# Tuning an antibody Fv against the RNA-binding domain of ribonuclease 3

The surface covered by this antibody is formed mainly by the helices at either end of a small domain, which together present a mix of greasy and charged side chains. The target is the double-stranded RNA-binding (DRBM) domain of ribonuclease 3 from *Geobacter metallireducens*.

Target sequence: DFKTEFQEMVQTRFGTAPTYELIATDGPPHDRRFTVIAMVAGKRMGEGAGRSKKEAEQAAARQVLARFAA

Starting Fv: VH: EVQLVESGGALVQPGRSLRLSCAASGFRVRNSFMHWVRQAPGKGLEWVSGIVPISGVAGYADSVKGRFTISRDNAKNSLYLQVNSLRAEDTALYYCVKVSSEKDPRGIALLYMEYWGQGTLVTVSS VL: DIVMTQFPLSLPVTPGEPASISCRSSQSVLDLDGYEYLDWYLQKPGQSPQLLIYLASNRFSGVPDRFSGSGSGTDFTLKISRVEAEDVGVYYCMQSVAPRTFGQGTRLEIK

Here is the predicted structure of the unmutated complex.
Amino acid sequence: DFKTEFQEMVQTRFGTAPTYELIATDGPPHDRRFTVIAMVAGKRMGEGAGRSKKEAEQAAARQVLARFAA
Amino acid sequence: EVQLVESGGALVQPGRSLRLSCAASGFRVRNSFMHWVRQAPGKGLEWVSGIVPISGVAGYADSVKGRFTISRDNAKNSLYLQVNSLRAEDTALYYCVKVSSEKDPRGIALLYMEYWGQGTLVTVSS
Amino acid sequence: DIVMTQFPLSLPVTPGEPASISCRSSQSVLDLDGYEYLDWYLQKPGQSPQLLIYLASNRFSGVPDRFSGSGSGTDFTLKISRVEAEDVGVYYCMQSVAPRTFGQGTRLEIK
């Protein structure tokens, strides 16, 4: 949901699509934490973390949407 | 005929809370970027909070994070600002603001602050 | 946060004369789309702010052509070619490439 809205806003604002880059995997095997950054045209737009890559990407997208709210 | 009408401002003691309201007409609040901007008496403009269309993800100025909450009620076509733990420095006229829905020829959104309400006054005094 | 600095803060002008207001940002306001995210607002006495210029140089609908904006990067200027009595008020620049911040305002007054 947040990823879809972020993609739509990036298209509307910059005419392009966002990408995500995994930058860290931390924690014990049963409690992994993934950290990703959301990128637009090489610019770091936000960061998110979660128990899976998809959760981390949703968190990153939400952070960038909050940036667009500002 | 976009209109924004703020209400809920009052004279209150420090530490109290208020809910500011902005009744909108002529557009759907859900489909717009909306902001609260404040102006202390005799002072300049300060952005306070904003909300994105659709999902309603919010942003806040550092000075109000954790104390203020922006929200909307799409059925009532209204924007709100819950202002908690009020301080003397929160004394200001609070404006409700609608951002443009216009796009340039490339389809890039023009994000200027197009419509401003008349403001609602919050006075925080001992 | 990007700090916006305006000068002068007070600008007395004789009617019919030009006026110029400068705005400097602590960081570039140029974004990925090529736009300079710098807007100018006027707050006339007793009124809410109103938009004059968006994206550095674009006049908003209904704004007289005596108003023009220019600049790039961190240095921006609003010019009024011939000041009229109705132009009295406080002028604010604002950036929106990052969380929105306003300049301190420039009070334009008629001598």
């Amino acid at each position: 949901d947040f990823k879809t809205e972020f993609q739509e806003m990036v298209q509307t604002r910059f005419g392009t699509a966002p990408t995500y880059e995994l930058i860290a995997t931390d924690g014990p095997p049963h409690d992994r934490r993934f950290t990703v950054i959301a990128m637009v045209a090489g610019k770091r737009m936000g960061e998110g973390a979660g128990r899976s890559k998809k959760e981390a990407e949703q968190a990153a997208a939400r952070q960038v949407l909050a940036r667009f709210a500002a | 005929e976009v209109q924004l009408v703020e209400s809920g401002g009052a004279l209150v003691q420090p530490g109290r809370s208020l809910r500011l309201s902005c009744a909108a007409s002529g557009f759907r609040v859900r489909n717009s970027f909306m902001h609260w901007v404040r102006q202390a008496p005799g002072k300049g403009l300060e952005w306070v909070s904003g909300i994105v269309p659709i999902s309603g993800v919010a942003g806040y100025a550092d000075s109000v994070k954790g104390r203020f909450t922006i929200s909307r009620d799409n059925a009532k076509n209204s924007l709100y600002l819950q202002v908690n733990s009020l301080r003397a420095e929160d004394t200001a006229l609070y404006y409700c603001v609608k951002v443009s829905s216009e796009k340039d020829p490339r389809g890039i959104a023009l994000l200027y602050m197009e419509y401003w309400g008349q403001g609602t006054l919050v006075t925080v005094s001992s | 946060d990007i700090v916006m600095t305006q000068f002068p803060l007070s600008l007395p002008v004789t009617p019919g004369e030009p006026a110029s207001i400068s705005c400097r940002s602590s960081q570039s306001v140029l974004d990925l789309d090529g736009y300079e995210y710098l807007d100018w607002y006027l707050q006339k006495p007793g009124q809410s702010p109103q938009l004059l210029i968006y994206l550095a140089s674009n006049r908003f609908s209904g704004v007289p052509d005596r108003f023009s904006g220019s600049g790039s990067g961190t240095d921006f200027t609003l010019k009024i070619s011939r000041v009229e009595a109705e132009d009295v008020g406080v002028y604010y620049c604002m950036q929106s490439v990052a969380p929105r911040t306003f300049g301190q305002g420039t009070r334009l007054e008629i001598k």

All structures here are models, and every statement about binding is a prediction drawn from them rather than a measurement. Residues are numbered sequentially along each chain, with antibody positions marked VH or VL. Each mutant was built on the current lead, the best design up to that point, and compared with it.

## 1. VH Gly59Met

VH Gly59, in CDR-H2, only grazed target Ala66 and Ala69. With methionine there, computed binding stayed about level.

The new side chain packed against target Ala66, Ala69 and Ala70, but VL Arg100 lost a hydrogen bond to the Ala70 backbone. Gain and loss may have cancelled, and glycine was kept.

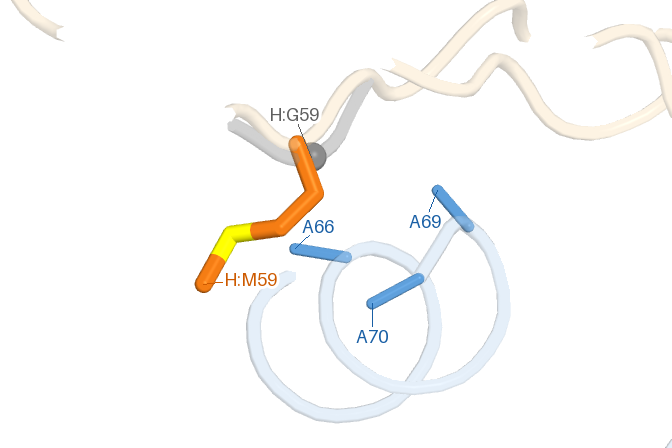
VH Gly59Met beside target Ala66, Ala69 and Ala70, with the old side chain in gray, the new one in orange and target residues in blue. These views use one predicted model apiece and draw its polar contacts as dashes; the text counts only contacts that most of the models share.

## 2. VL Ser96Trp

VL Ser96, in CDR-L3, made only faint contact with target Arg13. The tryptophan mutant was a poorer predicted binder.

It could not be placed on the target with confidence, so its contacts are unknown. A large indole ring may not fit where a small serine sat.

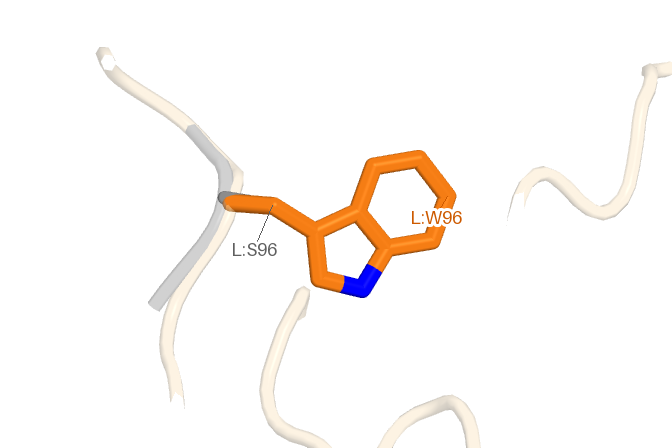
VL Ser96Trp, with no target residue near enough to be drawn.

## 3. VL Pro99Met

VL Pro99, also in CDR-L3, rested against target Ala70. The predicted effect of methionine was negative.

Methionine still reached Ala70, and VH His35 gained a hydrogen bond to the target Ala69 backbone, but VH Val52 and Pro53 came away from target Met9. Proline restricts the backbone, so removing it may have loosened the loop and shifted the whole fit.

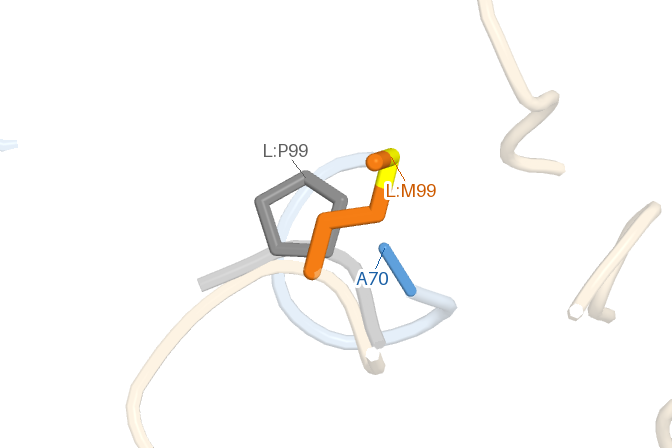
VL Pro99Met next to target Ala70.

## 4. VL Asp33Asn

VL Asp33, in CDR-L1, lay against target Phe14. When it became asparagine, computed binding went up, and this mutant became the current lead.

Asn33 formed a hydrogen bond to the backbone of target Arg13. An amide can donate to a backbone carbonyl, as a carboxylate cannot, and is easier to bury beside an aromatic ring, which probably explains the gain. VH Lys103 and Ile108 also picked up packing on target Thr12 and Phe14, respectively, although the salt bridge from VL Asp31 to target Lys43 was among the losses.

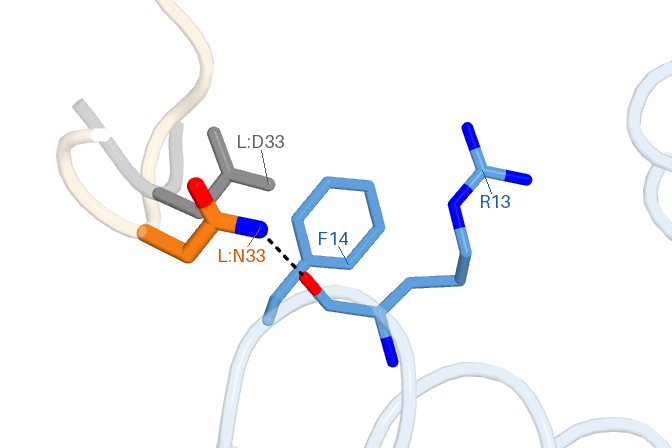
VL Asp33Asn with target Arg13 and Phe14.

## 5. VL Arg100Glu

VL Arg100, in CDR-L3, was hydrogen-bonded to the backbone of target Ala70 through its main chain and its side chain. Glutamate sent computed binding sharply down.

No reliable binding arrangement emerged. Ala70 ends the modelled target chain, so one plausible reading is that the terminal carboxylate attracts arginine and repels glutamate.

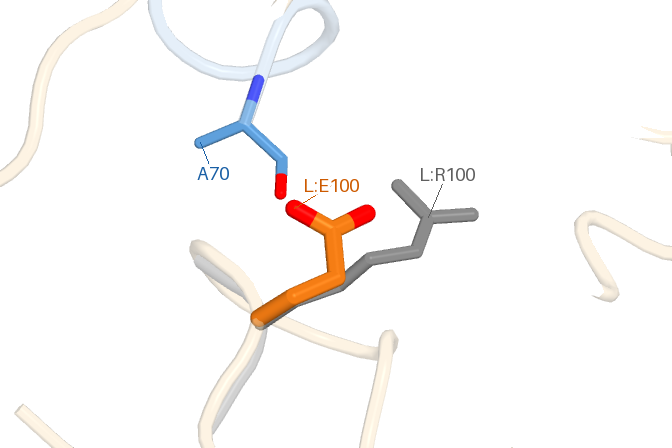
VL Arg100Glu, overlaid on the current lead's pose, with target Ala70.

## 6. VL Pro99Asp

This change put a small acid in place of the proline that packed on target Ala70. The result was a poorer predicted binder.

Asp99 hardly reached Ala70, neighbouring VL Arg100 lost its main-chain hydrogen bond to that residue, and VH Phe33 and Val52 left target Phe68. Since a nonpolar and an acidic replacement both fell short, the shape of proline itself seems to matter.

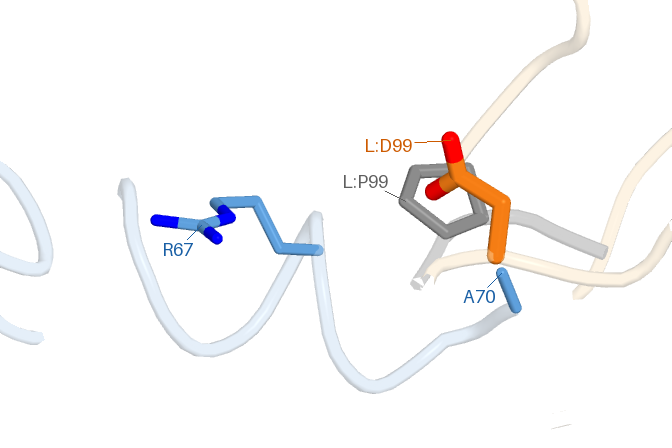
VL Pro99Asp near target Arg67 and Ala70.

## 7. VH Ser55Thr

VH Ser55, in CDR-H2, was hydrogen-bonded to target Glu5 through its hydroxyl and its backbone. With threonine, the predicted effect was neutral.

Thr55 traded that bonding for packing against target Phe2 and Glu5, while VH Phe33 lost touch with target Phe68. The added methyl group apparently repaid about what was lost, and serine stayed.

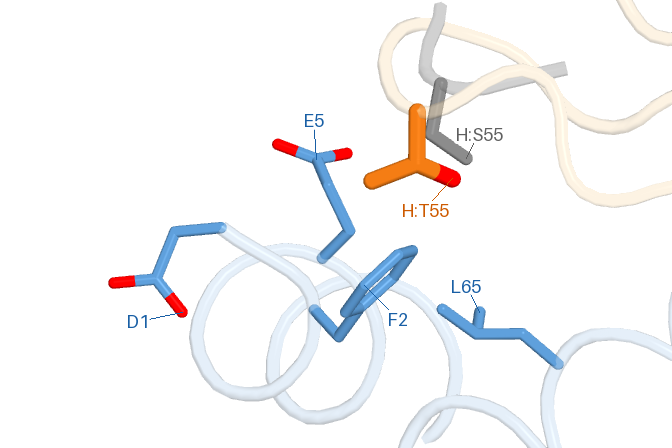
VH Ser55Thr among target Asp1, Phe2, Glu5 and Leu65.

## 8. VH Ile54Leu

VH Ile54, in CDR-H2, leaned on target Glu5. Swapping it for its isomer left computed binding essentially unchanged.

Leu54 merely brushed target Glu5 and Glu8. VH Pro53 regained target Met9, while VH Ile108 lost target Arg13 and Phe14. Reshaping a hydrocarbon beside acidic residues seemed to offer little, and the change was dropped.

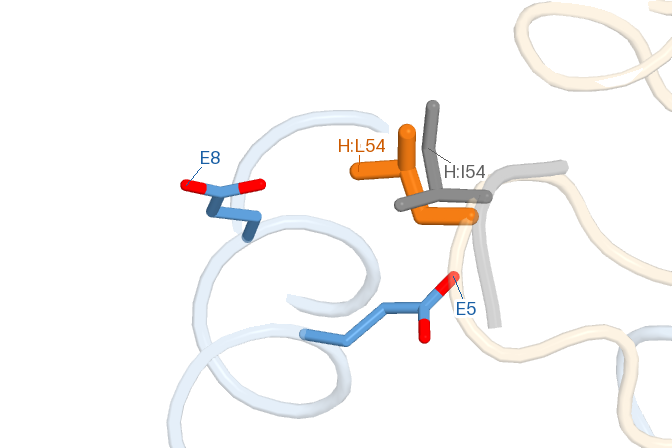
VH Ile54Leu facing target Glu5 and Glu8.

## 9. VL Arg100Met

Methionine offered a long but uncharged substitute for the arginine that held the backbone of target Ala70. Computed binding went down.

The main-chain hydrogen bond survived, but the one from the side chain disappeared, as did packing between VH Val52 and target Phe68. Length alone appears unable to replace a charged hydrogen-bond donor here.

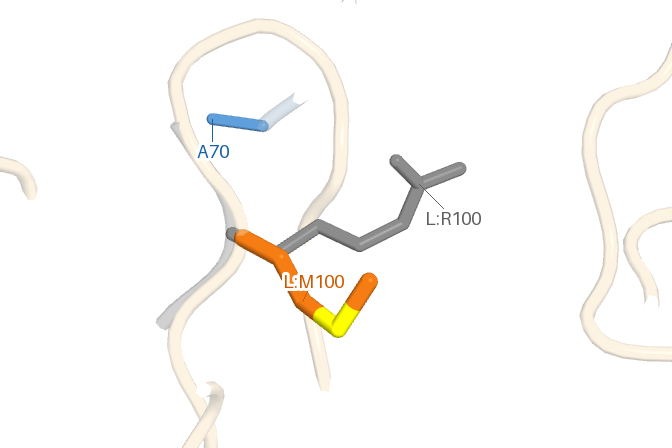
VL Arg100Met alongside target Ala70.

## 10. VH Ser55Ile

Here the serine that was hydrogen-bonded to target Glu5 became a branched hydrocarbon. The predicted effect was positive, and the mutant took over as the current lead.

Ile55 packed against target Asp1, Phe2 and Glu5. VH Pro53 returned to target Met9, though VH Phe33 left target Phe68. Threonine had made a similar trade and only broken even, so the larger nonpolar surface of isoleucine probably covered the Phe2 patch well enough to outweigh the lost hydrogen bonding.

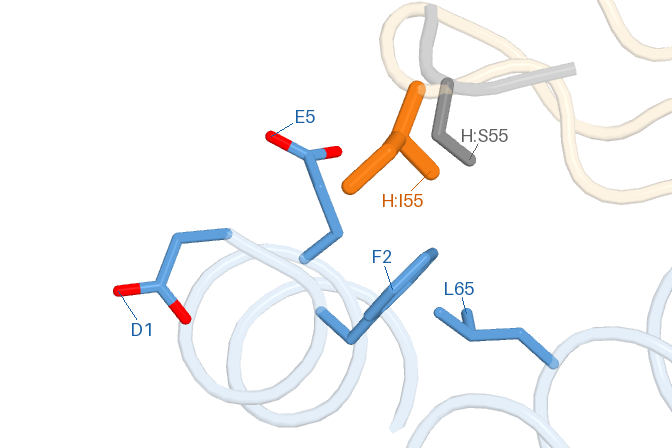
VH Ser55Ile among target Asp1, Phe2, Glu5 and Leu65.

## 11. VL Arg100Ile

Isoleucine was also tried in place of the arginine bonded to the target Ala70 backbone. This mutant was a poorer predicted binder than the current lead.

Ile100 kept the main-chain hydrogen bond and packed on Ala70, but its side chain could donate no hydrogen bond, and VH Pro53 slipped off target Met9. Neutral replacements cost less than the acidic one, consistent with a preference for positive charge.

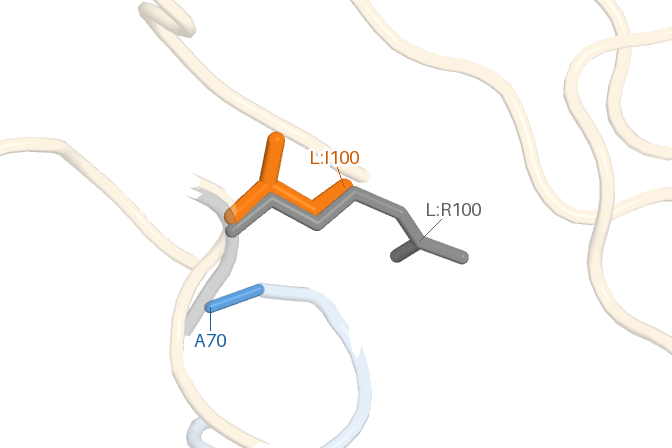
VL Arg100Ile alongside target Ala70.

## 12. VH Ile108Arg

VH Ile108, in CDR-H3, packed against target Arg13. Arginine moved computed binding neither up nor down to any clear degree.

Arg108 lay against target Phe14 instead, with no salt bridge or hydrogen bond to show for its charge. One packing contact seems to have stood in for another, and isoleucine remained.

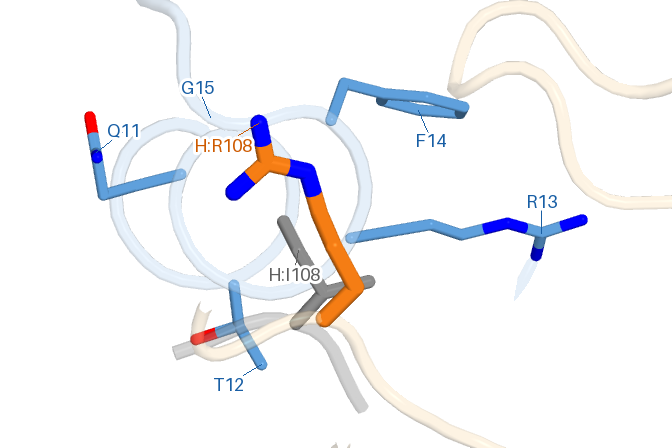
VH Ile108Arg beside the target stretch from Gln11 to Gly15.

## 13. VH Gly50Pro

VH Gly50, at the base of CDR-H2, was just within reach of target Ala69. The predicted effect of proline was strongly negative.

Pro50 packed on target Ala69 and Ala70, and VH Phe33 reached Ala69, but VH Val52 lost Ala69 and VH Pro53 lost target Met9. These shifts hardly explain so large a drop. Proline may have strained the strand supporting the loop.

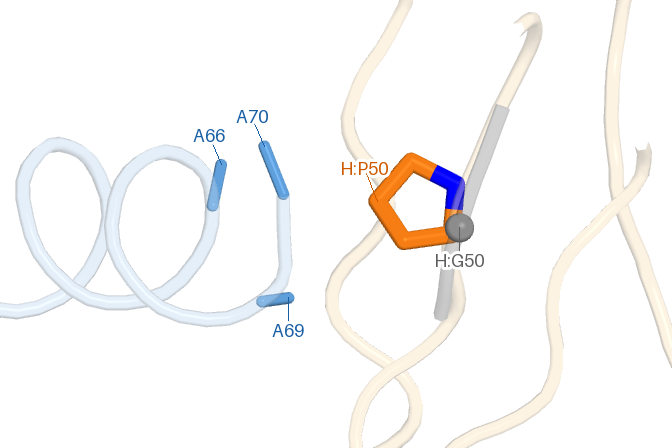
VH Gly50Pro near target Ala66, Ala69 and Ala70.

## 14. VH Val52Leu/Ile108Arg/Leu111Tyr

VH Val52, in CDR-H2, touched target Met9 and Ala69, while VH Ile108 and Leu111, in CDR-H3, packed on target Arg13. Changing them together gave a predicted binder on a par with the current lead, so none was adopted from this mutant.

Leu52 extended its reach to target Leu65 and Phe68, Tyr111 stayed on Arg13, and Arg108 only skimmed target Thr12 and Arg13. Elsewhere, VH Phe33 and Pro53 lost Met9. Any benefit from the broader packing may have been offset, but the individual effects cannot be separated.

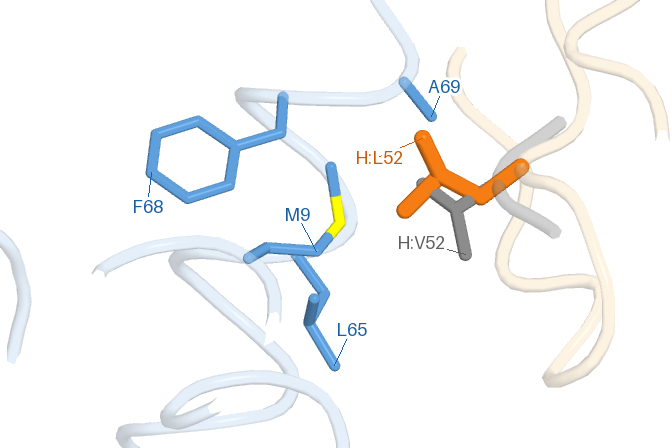
The VH Val52Leu change with target Met9, Leu65, Phe68 and Ala69.

## 15. VL Ala98Met

VL Ala98, in CDR-L3, had only marginal contact with target Ala70. Methionine made no appreciable difference to computed binding.

The longer side chain came no more firmly into contact, suggesting that it pointed away from the target. Alanine was retained.

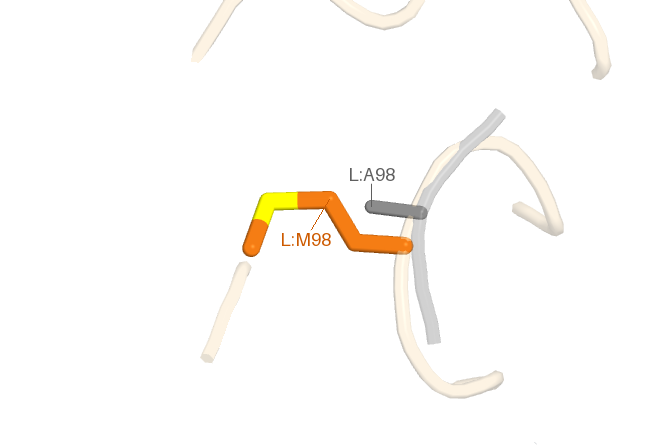
VL Ala98Met, with no target residue close enough to appear.

## 16. VH Val52Leu/Ile54Lys and VL Phe60Leu

VH Val52 packed on target Met9 and Ala69, VH Ile54 rested on target Glu5, and VL Phe60, in CDR-L2, had no lasting contact with the target. With all three changed, computed binding went up, making this the current lead.

Leu52 again spanned target Met9, Leu65, Phe68 and Ala69, and Lys54 formed a salt bridge with target Glu8. VL Leu60 stayed clear of the target. VH Phe33 moved from Met9 to Ala69, and VH Lys103 left target Thr12. Fuller hydrophobic packing and complementary charge are both plausible contributors, but no change was tested alone, and Leu52 had also appeared in a mutant with no net gain.

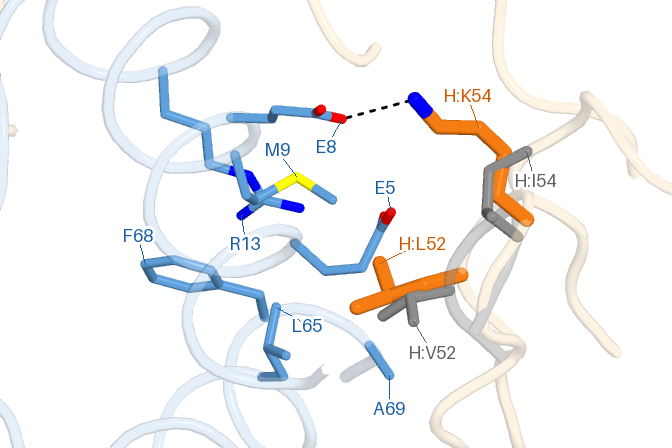
VH Val52Leu/Ile54Lys with target residues including Glu5, Glu8, Met9, Leu65, Phe68 and Ala69.

## The resulting design

The best design overall carried VH Val52Leu/Ile54Lys/Ser55Ile and VL Asp33Asn/Phe60Leu. It was a far better predicted binder than the starting Fv, and its interface was modelled with confidence.

Final Fv: VH: EVQLVESGGALVQPGRSLRLSCAASGFRVRNSFMHWVRQAPGKGLEWVSGILPKIGVAGYADSVKGRFTISRDNAKNSLYLQVNSLRAEDTALYYCVKVSSEKDPRGIALLYMEYWGQGTLVTVSS VL: DIVMTQFPLSLPVTPGEPASISCRSSQSVLDLNGYEYLDWYLQKPGQSPQLLIYLASNRLSGVPDRFSGSGSGTDFTLKISRVEAEDVGVYYCMQSVAPRTFGQGTRLEIK

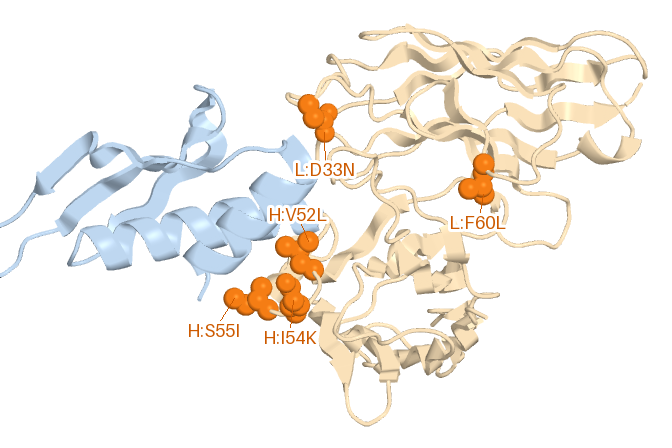
The whole final complex, with the target in pale blue, the Fv in pale orange and side chains that differ from the start as orange spheres.

## What this target wants from a binder

The predictions favor nonpolar side chains over the patch formed by target Phe2, Met9, Leu65, Ala66, Phe68 and Ala69. VH Leu52, Ile55 and Val57 covered it, and isoleucine at VH 55 had the clearest individual support. At the acidic rim, lysine at VH 54 paired with target Glu8, although its benefit was seen only in combination.

Around target Thr12, Arg13 and Phe14, the models favor packing combined with hydrogen bonds to the backbone. That meant a neutral amide at VL 33 rather than an acid, the main chain of VH Ala109 bonded to Thr12, and bulky neighbours such as VH Ile108, VH Leu111 and VL Leu32.

At target Ala70, they favor keeping VL Pro99 and Arg100, with the caveat that this preference may depend on where the modelled target chain ends. The changes to avoid are acidic or nonpolar replacements at those positions, especially glutamate at VL 100, along with proline at VH 50 and tryptophan at VL 96.